Biochemist: The target is a DCL family protein from Actinomycetes, possibly a single domain of it: MKYTVGGMRFETAKAVSDYARIVLHRSVPGFALEGEDAAFVADLFSHHPEARRKAGIGIAFFYVGVMPSWGTRNFLVCRTDGTYDNFSIKKCIASMATDPEA

The starting binder is a nanobody: QVQLQESGGGLVQAGGSLRLSCAASGSLGGMGLMGWYRQAPGKQRELLASISSGGTTYYADSVKDRFTISRDNAKNTVYLQINSLKPEDTAVYYCNSMVLGRGPGPYKYWGQGTQVTVSS

This is the structural model for those sequences.
């Protein structure tokens, strides 16, 4: 099955996951994603089962944060009111596999 | 650390306009979102408008046809043009900045506020 995310094509869900990990690790923590990386992450986010709840009042931008407890990088969404939430790219990709029309 | 300095408030007659400014200084790293809030006596502070570093804007329904937010990244300044002012717009207007850091969430900074008073 082929995947289109942010205007990019991928042959497998693993290829999407591998690229997301590259974006995650090349992003500077504390800066909003821009350009193609922003488009890729935004499209991934739109497939999340809880995307509507996590978008809240509206999406301002996506970014990467470092969790102090574990030192791990996560994608986060900042809403237009300055609140934020994290989200799982694994859930986004899993949702794409069951509903390819998105 | 970020300092925010608001200006442009004052007394204006109904139907008038003001342009509020908020200049940011200090450690301005990843300033992802800037916004304007207001608080009238006895009411909760409400979000009026916000603008991201990439230019994405939000407006509250109560003001979306009268207020315009804009941003000058070279000057690290955000503006709020407030038109067709009504007495119910009387409030202290606050600038807010969300600065991204190394942690999971943004750091919030507030200005001191600028009074807008609209006479009938």
């Amino acid at each position: 099955m082929k995947y289109t995310v942010g205007g990019m094509r991928f042959e497998t869900a693993k290829a999407v996951s591998d690229y997301a990990r590259i974006v995650l690790h090349r992003s500077v923590p504390g800066f909003a994603l821009e350009g193609e990386d922003a488009a890729f992450v935004a499209d991934l986010f739109s497939h999340h089962p809880e995307a509507r709840r996590k978008a809240g009042i509206g999406i301002a931008f996506f970014y990467v944060g470092v969790m102090p407890s574990w030192g791990t990088r996560n994608f986060l969404v900042c809403r237009t009111d300055g609140t934020y939430d994290n989200f799982s790219i694994k859930k986004c990709i899993a949702s794409m596999a069951t509903d390819p029309e998105a | 650390q970020v300092q925010l300095q608001e200006s442009g408030g004052g007394l204006v007659q109904a139907g008038g306009s003001l342009r509020l400014s908020c200049a940011a200084s200090g450690s301005l790293g990843g300033m992802g979102l800037m916004g304007w809030y207001r608080q009238a006596p006895g009411k909760q502070r409400e979000l009026l408008a916000s603008i991201s570093s990439g230019g994405t804007t939000y407006y509250a329904d109560s003001v979306k046809d009268r207020f315009t937010i804009s941003r000058d990244n070279a000057k690290n300044t955000v503006y709020l043009q407030i038109n067709s002012l009504k007495p119910e717009d009387t409030a202290v207007y606050y600038c807010n900045s969300m600065v991204l850091g190394r942690g999971p969430g943004p750091y919030k900074y507030w200005g001191q506020g600028t009074q807008v008073t609209v006479s009938s």

Where do they meet?

Structural biologist: On target strands and neighbouring loops. Numbering sequentially along each chain, the binder's CDR3 covers a largely aromatic surface including target Phe31, Phe61, Tyr63 and Tyr84. CDR1 and CDR2 gather around target Thr80, and framework Leu47 rests against target Asp81. All structures and outcomes here are computed, with no experimental confirmation.

Biochemist: The first trial changes binder glycine 30 to tyrosine, tyrosine 58 to valine, leucine 100 to valine and glycine 105 to leucine. Might this variant bind more poorly?

Structural biologist: Yes, far poorer binding is expected, with no reliable pose. Binder Tyr58 lay against target Ile57 and Thr80, and binder Leu100 against target Gly30, Phe31, Phe61 and Tyr63. Valines may underfill both patches, though no single edit can be blamed.

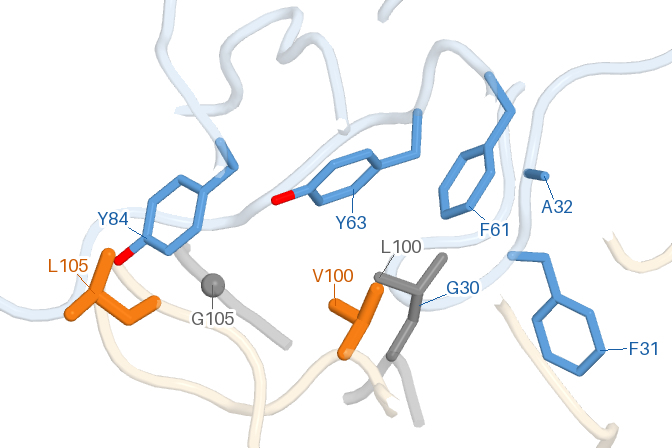
Leucine 100 to valine and glycine 105 to leucine on the earlier pose, with old side chains gray, new ones orange and target residues, including Phe61, Tyr63 and Tyr84, blue. The close-ups each come from a single predicted structure, whose polar contacts are dashed; some don't hold up in repeat predictions, and the text doesn't count them.

Biochemist: If serine 52 to asparagine were the only difference, would binding remain the same?

Structural biologist: No, it is predicted to decrease. In CDR2, Ser52 sits against target Ala60. The variant's placement is uncertain, but the larger amide may not fit there.

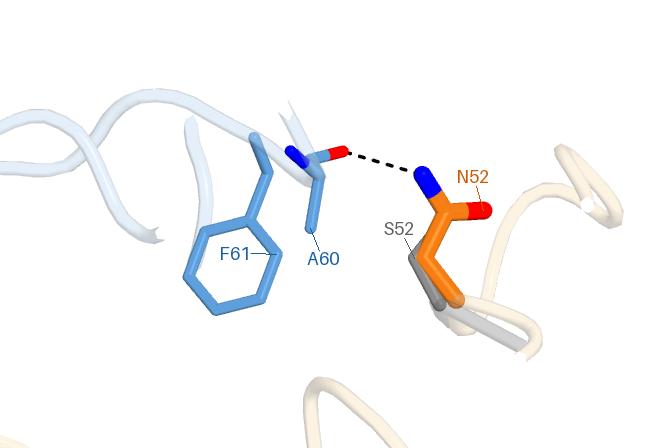
Serine 52 to asparagine, near target Ala60 and Phe61.

Biochemist: How does glycine 103 to valine affect the favourability of binding?

Structural biologist: It goes down in the prediction. Binder Gly103 only grazes target Gly65 and Val66. Valine yields no dependable pose, perhaps because CDR3 needs glycine's backbone freedom here.

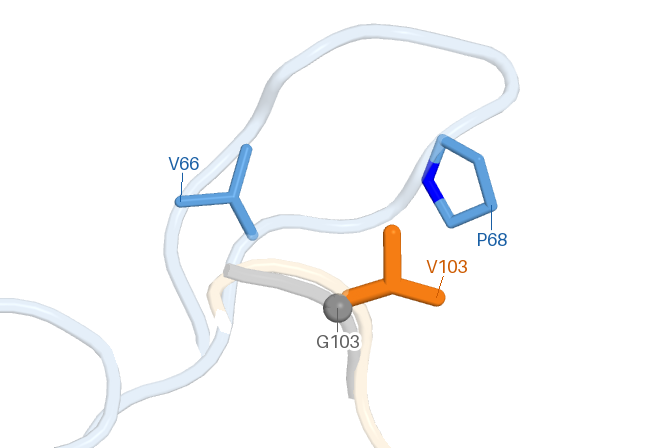
Glycine 103 to valine, near target Val66 and Pro68.

Biochemist: Predict the effect of leucine 33 to phenylalanine on complex formation.

Structural biologist: It is predicted to be disfavoured. Leu33 in CDR1 presses on target Thr80. Phenylalanine is also hydrophobic, yet the pose becomes uncertain, suggesting that size or shape matters.

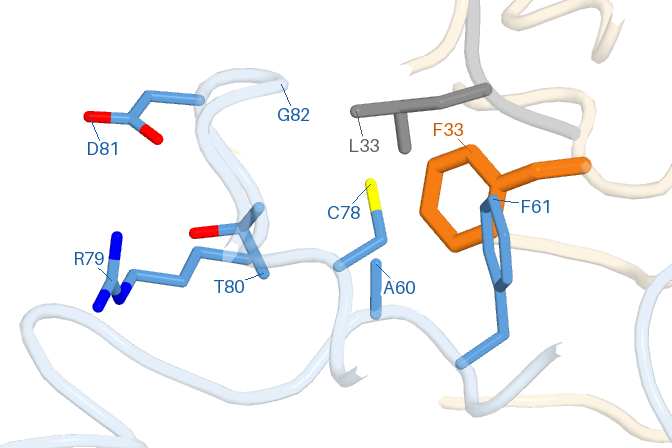
Leucine 33 to phenylalanine, near target Phe61 and Thr80.

Biochemist: Assess whether serine 50 to tyrosine, methionine 98 to serine, proline 104 to valine and glycine 105 to tryptophan together damage binding.

Structural biologist: They do; predicted binding suffers, and no clear pose emerges. Binder Ser50 hydrogen-bonded to target Thr80's backbone, and binder Met98 touched target Gly82. Binder Pro104 met target Met67 and Pro68 while its backbone bonded to target Tyr63. Added bulk or a looser loop could disturb these contacts.

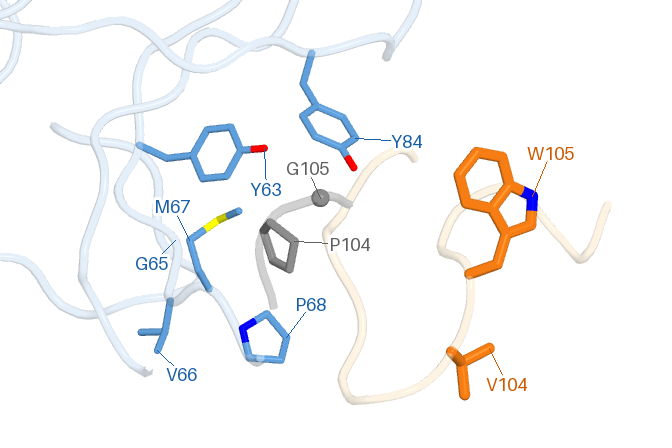
Proline 104 to valine and glycine 105 to tryptophan on the earlier pose, near target Tyr63, Met67 and Tyr84.

Biochemist: Are leucine 100 to phenylalanine, glycine 101 to leucine, arginine 102 to serine and proline 104 to glutamine likely to strengthen binding?

Structural biologist: No, they are expected to weaken it greatly. Binder Gly101 and Arg102 formed backbone-to-backbone hydrogen bonds with target Gly30 and Val66, respectively. Such bonds depend on loop shape, which these edits may alter; the variant has no trustworthy pose.

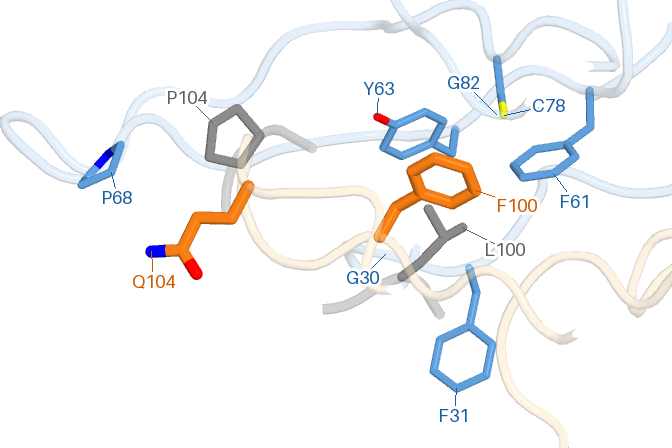
Leucine 100 to phenylalanine and proline 104 to glutamine, near target Phe61, Tyr63 and Pro68.

Biochemist: Might the glycine 105 to glutamate variant bind more poorly?

Structural biologist: No, it is predicted to bind far better and becomes the best design so far. The glycine merely brushed target Tyr63 and Tyr84, whereas glutamate lies against Tyr84. Binder Arg102 also gains packing against target Val66, and binder Pro104 against target Leu76. Glutamate's methylenes can cover an aromatic ring, and replacing glycine may steady the loop.

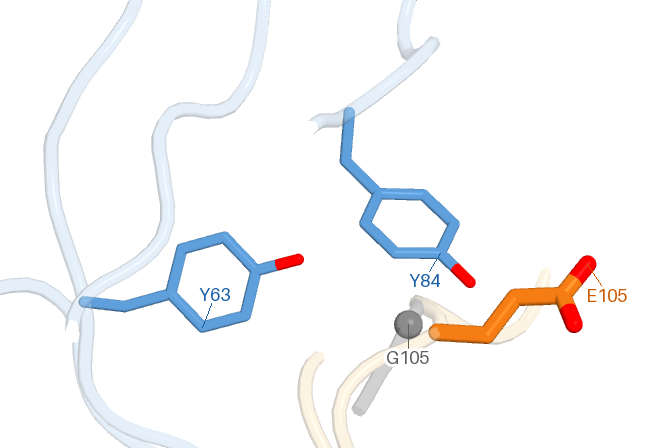
Glycine 105 to glutamate, near target Tyr63 and Tyr84.

Biochemist: Keeping Glu105, would binding stay the same with methionine 31 to isoleucine, glycine 32 to valine, threonine 56 to valine and arginine 102 to glycine?

Structural biologist: Yes, predicted binding is about the same, and these edits are not kept. Binder Val32 gains packing against target Phe61. Binder Gly102 retains the backbone bond to target Val66 but loses the packing, and binder Gly101 loses its bond to target Gly30. Gains and losses may cancel.

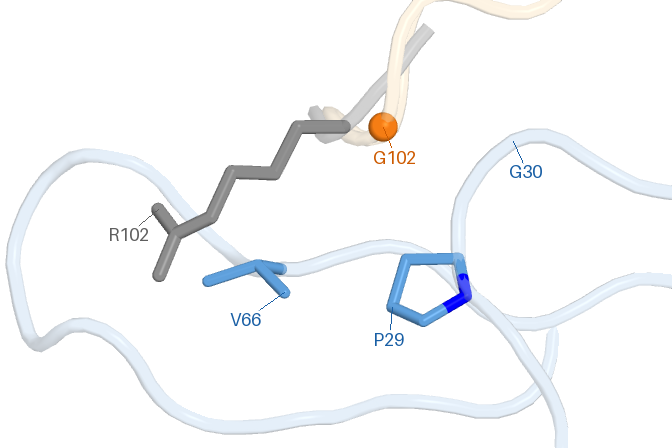
Arginine 102 to glycine, near target Pro29, Gly30 and Val66.

Biochemist: How is the favourability of binding affected by glycine 32 to aspartate, glycine 101 to isoleucine, proline 106 to isoleucine and lysine 108 to histidine?

Structural biologist: It is computed to fall sharply, leaving no convincing pose. Binder Pro106 leaned on target Tyr84, while binder Lys108 had no steady contact. A charge beside target Phe61 or a distorted CDR3 could each be responsible.

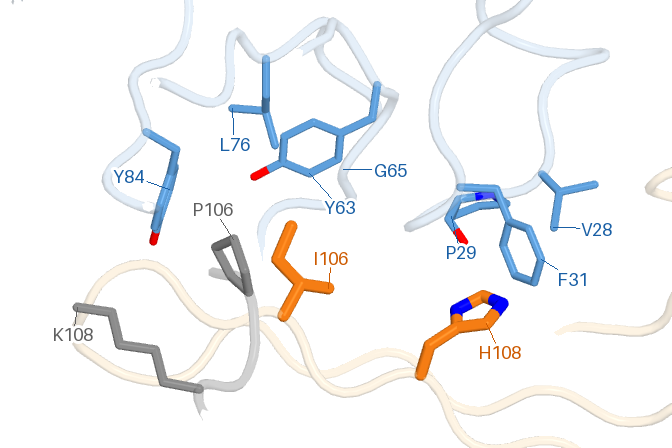
Proline 106 to isoleucine and lysine 108 to histidine, near target Tyr63 and Tyr84.

Biochemist: Predict what arginine 102 to glycine alone does to complex formation.

Structural biologist: It is predicted to be disfavoured. Again the bond to target Val66 survives, while the packing there and binder Gly101's bond to target Gly30 disappear. Arginine may brace the loop, and the accompanying edits probably offset its loss earlier.

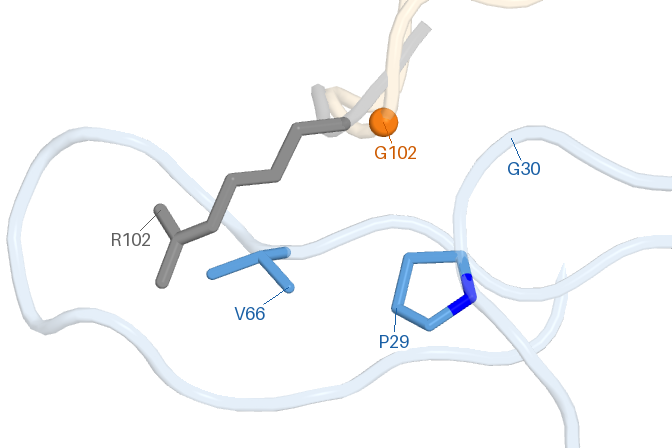
Arginine 102 to glycine, near target Gly30 and Val66.

Biochemist: Assess whether leucine 100 to proline damages binding.

Structural biologist: It does; modelled binding suffers badly. Proline touches the same target residues as leucine, here Gly30, Phe31, Ala32, Phe61 and Tyr63, although binder Arg102 stops packing against target Val66. The contacts hardly explain so large a drop; proline may strain the backbone.

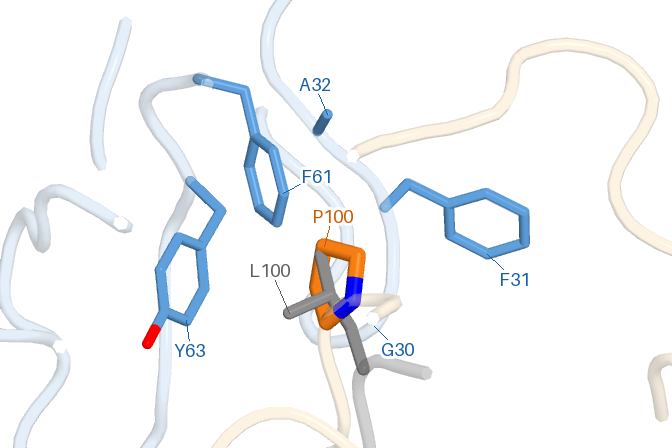
Leucine 100 to proline, near target Phe31, Phe61 and Tyr63.

Biochemist: Are glycine 30 to glutamine, leucine 33 to arginine, leucine 100 to glutamine and glycine 101 to phenylalanine likely to strengthen binding?

Structural biologist: No, much weaker binding is predicted, without a settled pose. The binder leucines facing target Thr80 and the aromatic patch both give way to polar side chains, which are probably costly to bury.

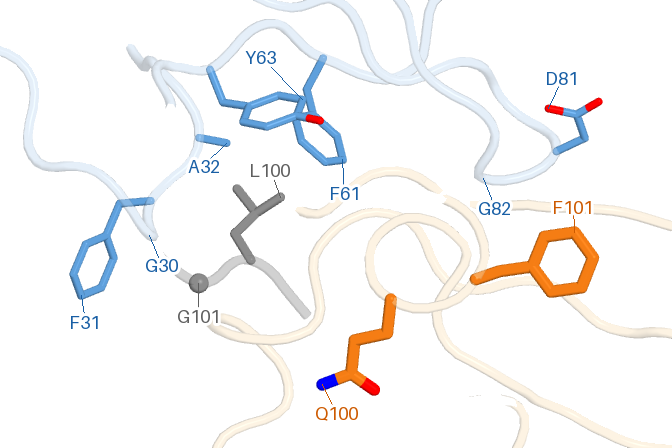
Leucine 100 to glutamine and glycine 101 to phenylalanine on the earlier pose, near target Phe31, Phe61 and Tyr63.

Biochemist: Might the serine 50 to threonine variant bind more poorly?

Structural biologist: Yes, far poorer binding is expected. Threonine keeps the hydrogen bond to target Thr80's backbone, but binder Ser52 loses contact with target Ala60. The extra methyl may nudge CDR2, though that visible change is small for such a loss.

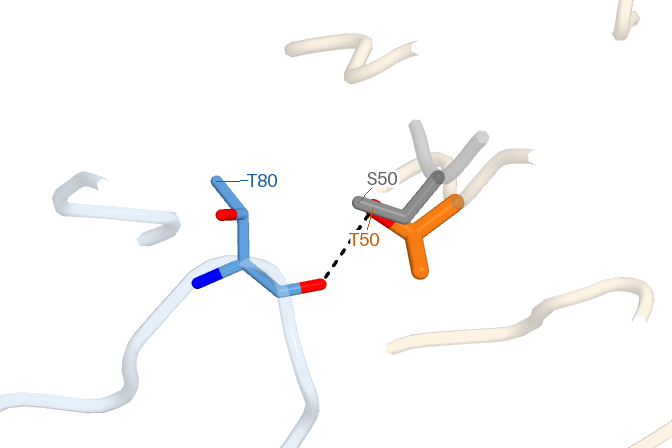
Serine 50 to threonine, near target Thr80.

Biochemist: If leucine 100 to valine were the only difference from the best design so far, would binding remain the same?

Structural biologist: No, a large decrease is predicted. Valine still meets the target's aromatic patch but no longer reaches its Ala32. New hydrogen bonds from binder Gly30 to target Gly30 and binder Ser52 to target Ala60 do not compensate, suggesting that leucine's reach matters.

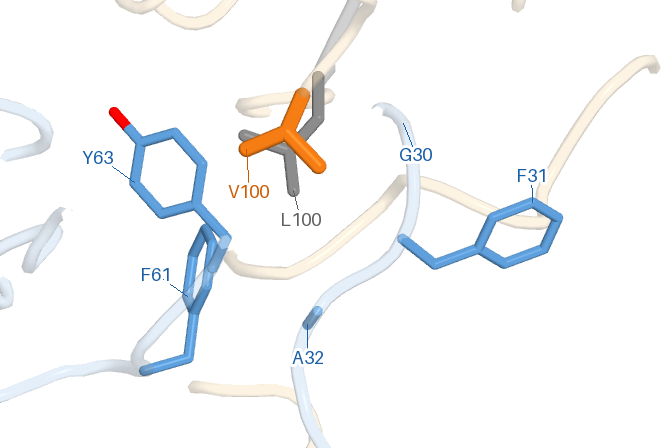
Leucine 100 to valine, near target Ala32, Phe61 and Tyr63.

Biochemist: How do glycine 32 to leucine, threonine 56 to valine, threonine 57 to isoleucine and lysine 108 to arginine affect the favourability of binding?

Structural biologist: It goes up in the prediction, making this the best design so far. Binder Leu32 covers target Ala32 and Phe61, where glycine only skimmed the ring. Binder Val56 settles against target Ala60 as binder Ser52 leaves it. Binder Arg108 reaches target Gly82 and hydrogen-bonds to target Asp81's backbone, while binder Ile57 makes no steady contact. Both hydrophobic coverage and the new bond may help, but their shares cannot be separated.

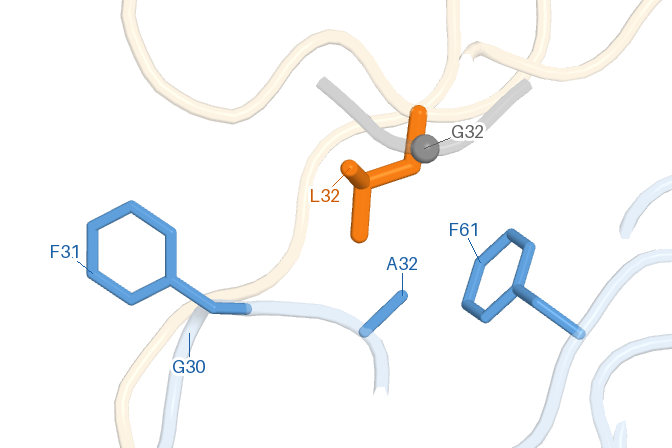
Glycine 32 to leucine, near target Ala32 and Phe61.

Biochemist: With those edits carried forward, predict the effect of glycine 29 to arginine.

Structural biologist: Complex formation is predicted to be essentially unaffected, so the edit is not kept. Arginine reaches from CDR1 to target Phe31, where glycine had no steady contact. Immobilising a long side chain may cost what the contact earns.

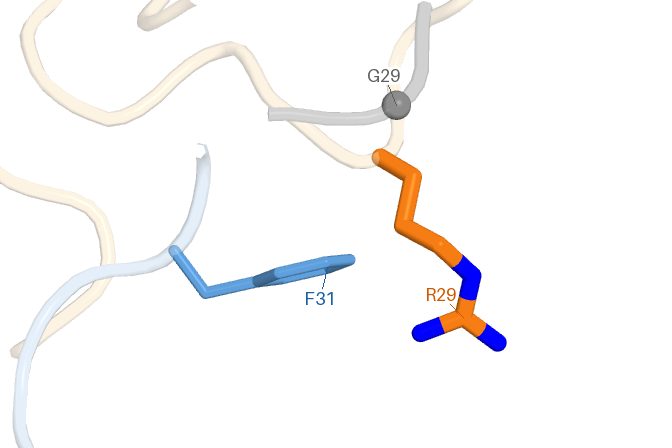
Glycine 29 to arginine, near target Phe31.

Biochemist: Assess whether methionine 31 to isoleucine damages binding.

Structural biologist: It doesn't; predicted binding is about level, and methionine stays. Neither side chain steadily touches the target, which plausibly explains the tolerance at this CDR1 position.

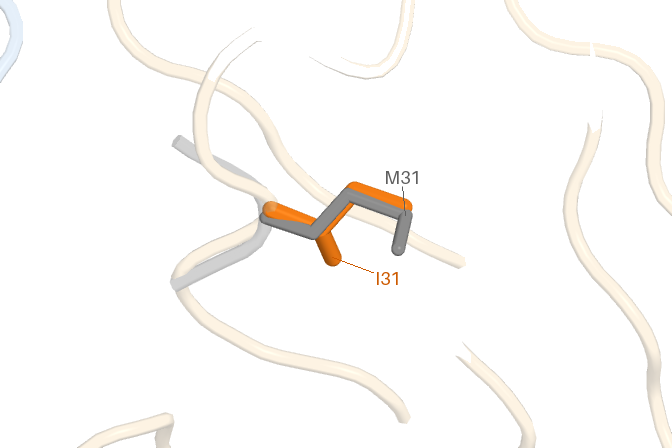
Methionine 31 to isoleucine, with no target residue close enough to draw.

Biochemist: Are leucine 32 to arginine, leucine 33 to tyrosine, leucine 100 to asparagine and arginine 108 to valine likely to strengthen binding?

Structural biologist: No, they are expected to weaken it severely, and the binder cannot be placed reliably. The leucines covering target Phe61 and Thr80 become more polar residues, and valine cannot supply arginine's hydrogen bond to target Asp81. Any of these could contribute.

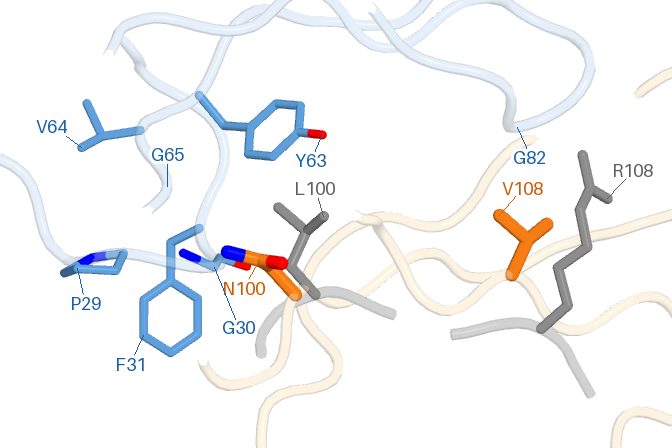
Leucine 100 to asparagine and arginine 108 to valine, near target Phe31, Tyr63 and Gly82.

Biochemist: Might the leucine 33 to aspartate variant bind more poorly?

Structural biologist: Yes, far poorer binding is expected, with no secure pose. Aspartate would replace hydrophobic contact on target Thr80 with a negative charge near target Asp81. Since phenylalanine also fares worse, this position seems to need leucine's shape as well as its hydrophobicity.

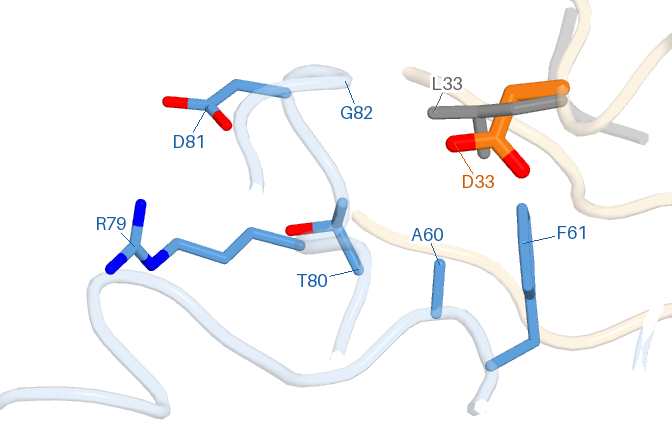
Leucine 33 to aspartate on the earlier pose, near target Thr80 and Asp81.

Biochemist: Which design is best overall?

Structural biologist: The one combining glycine 32 to leucine, threonine 56 to valine, threonine 57 to isoleucine, glycine 105 to glutamate and lysine 108 to arginine. Its interface is confidently modelled, and it is predicted to bind far better than the start: QVQLQESGGGLVQAGGSLRLSCAASGSLGGMLLMGWYRQAPGKQRELLASISSGGVIYYADSVKDRFTISRDNAKNTVYLQINSLKPEDTAVYYCNSMVLGRGPEPYRYWGQGTQVTVSS

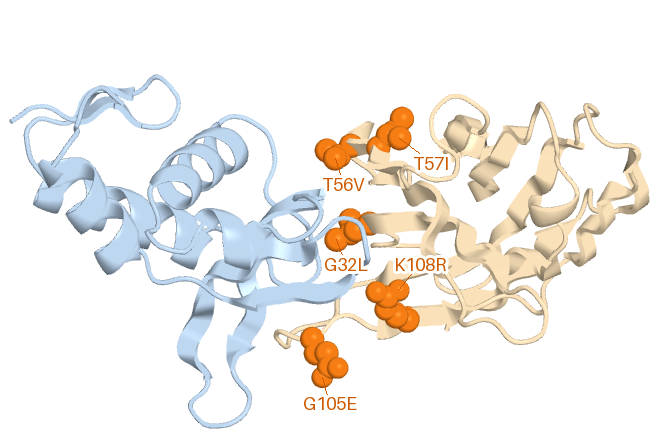
The final complex, with the target pale blue, the binder pale orange and side chains that differ from the start as orange spheres.

Biochemist: What does this target want from a binder?

Structural biologist: The predictions favour binder Leu100 on the aromatic patch, with binder Leu33 and a small, hydrogen-bonding Ser50 at target Thr80. They favour a CDR3 that keeps its backbone bonds to target Gly30, Tyr63 and Val66, with a long Arg102 and a flexible Gly103. Binder Glu105 against target Tyr84 is the clearest single gain. Hydrophobic Leu32 and Val56 and hydrogen-bonding Arg108 on the binder are supported only as part of a group, and its Tyr58, Pro104 and Pro106 supply packing that is never tested separately.

The predictions argue against enlarging binder Ser50 or Ser52, putting phenylalanine or aspartate at 33, shortening Leu100, stripping the side chain from 102 or putting valine at 103. Even a conservative edit that keeps its contacts can carry a large predicted cost.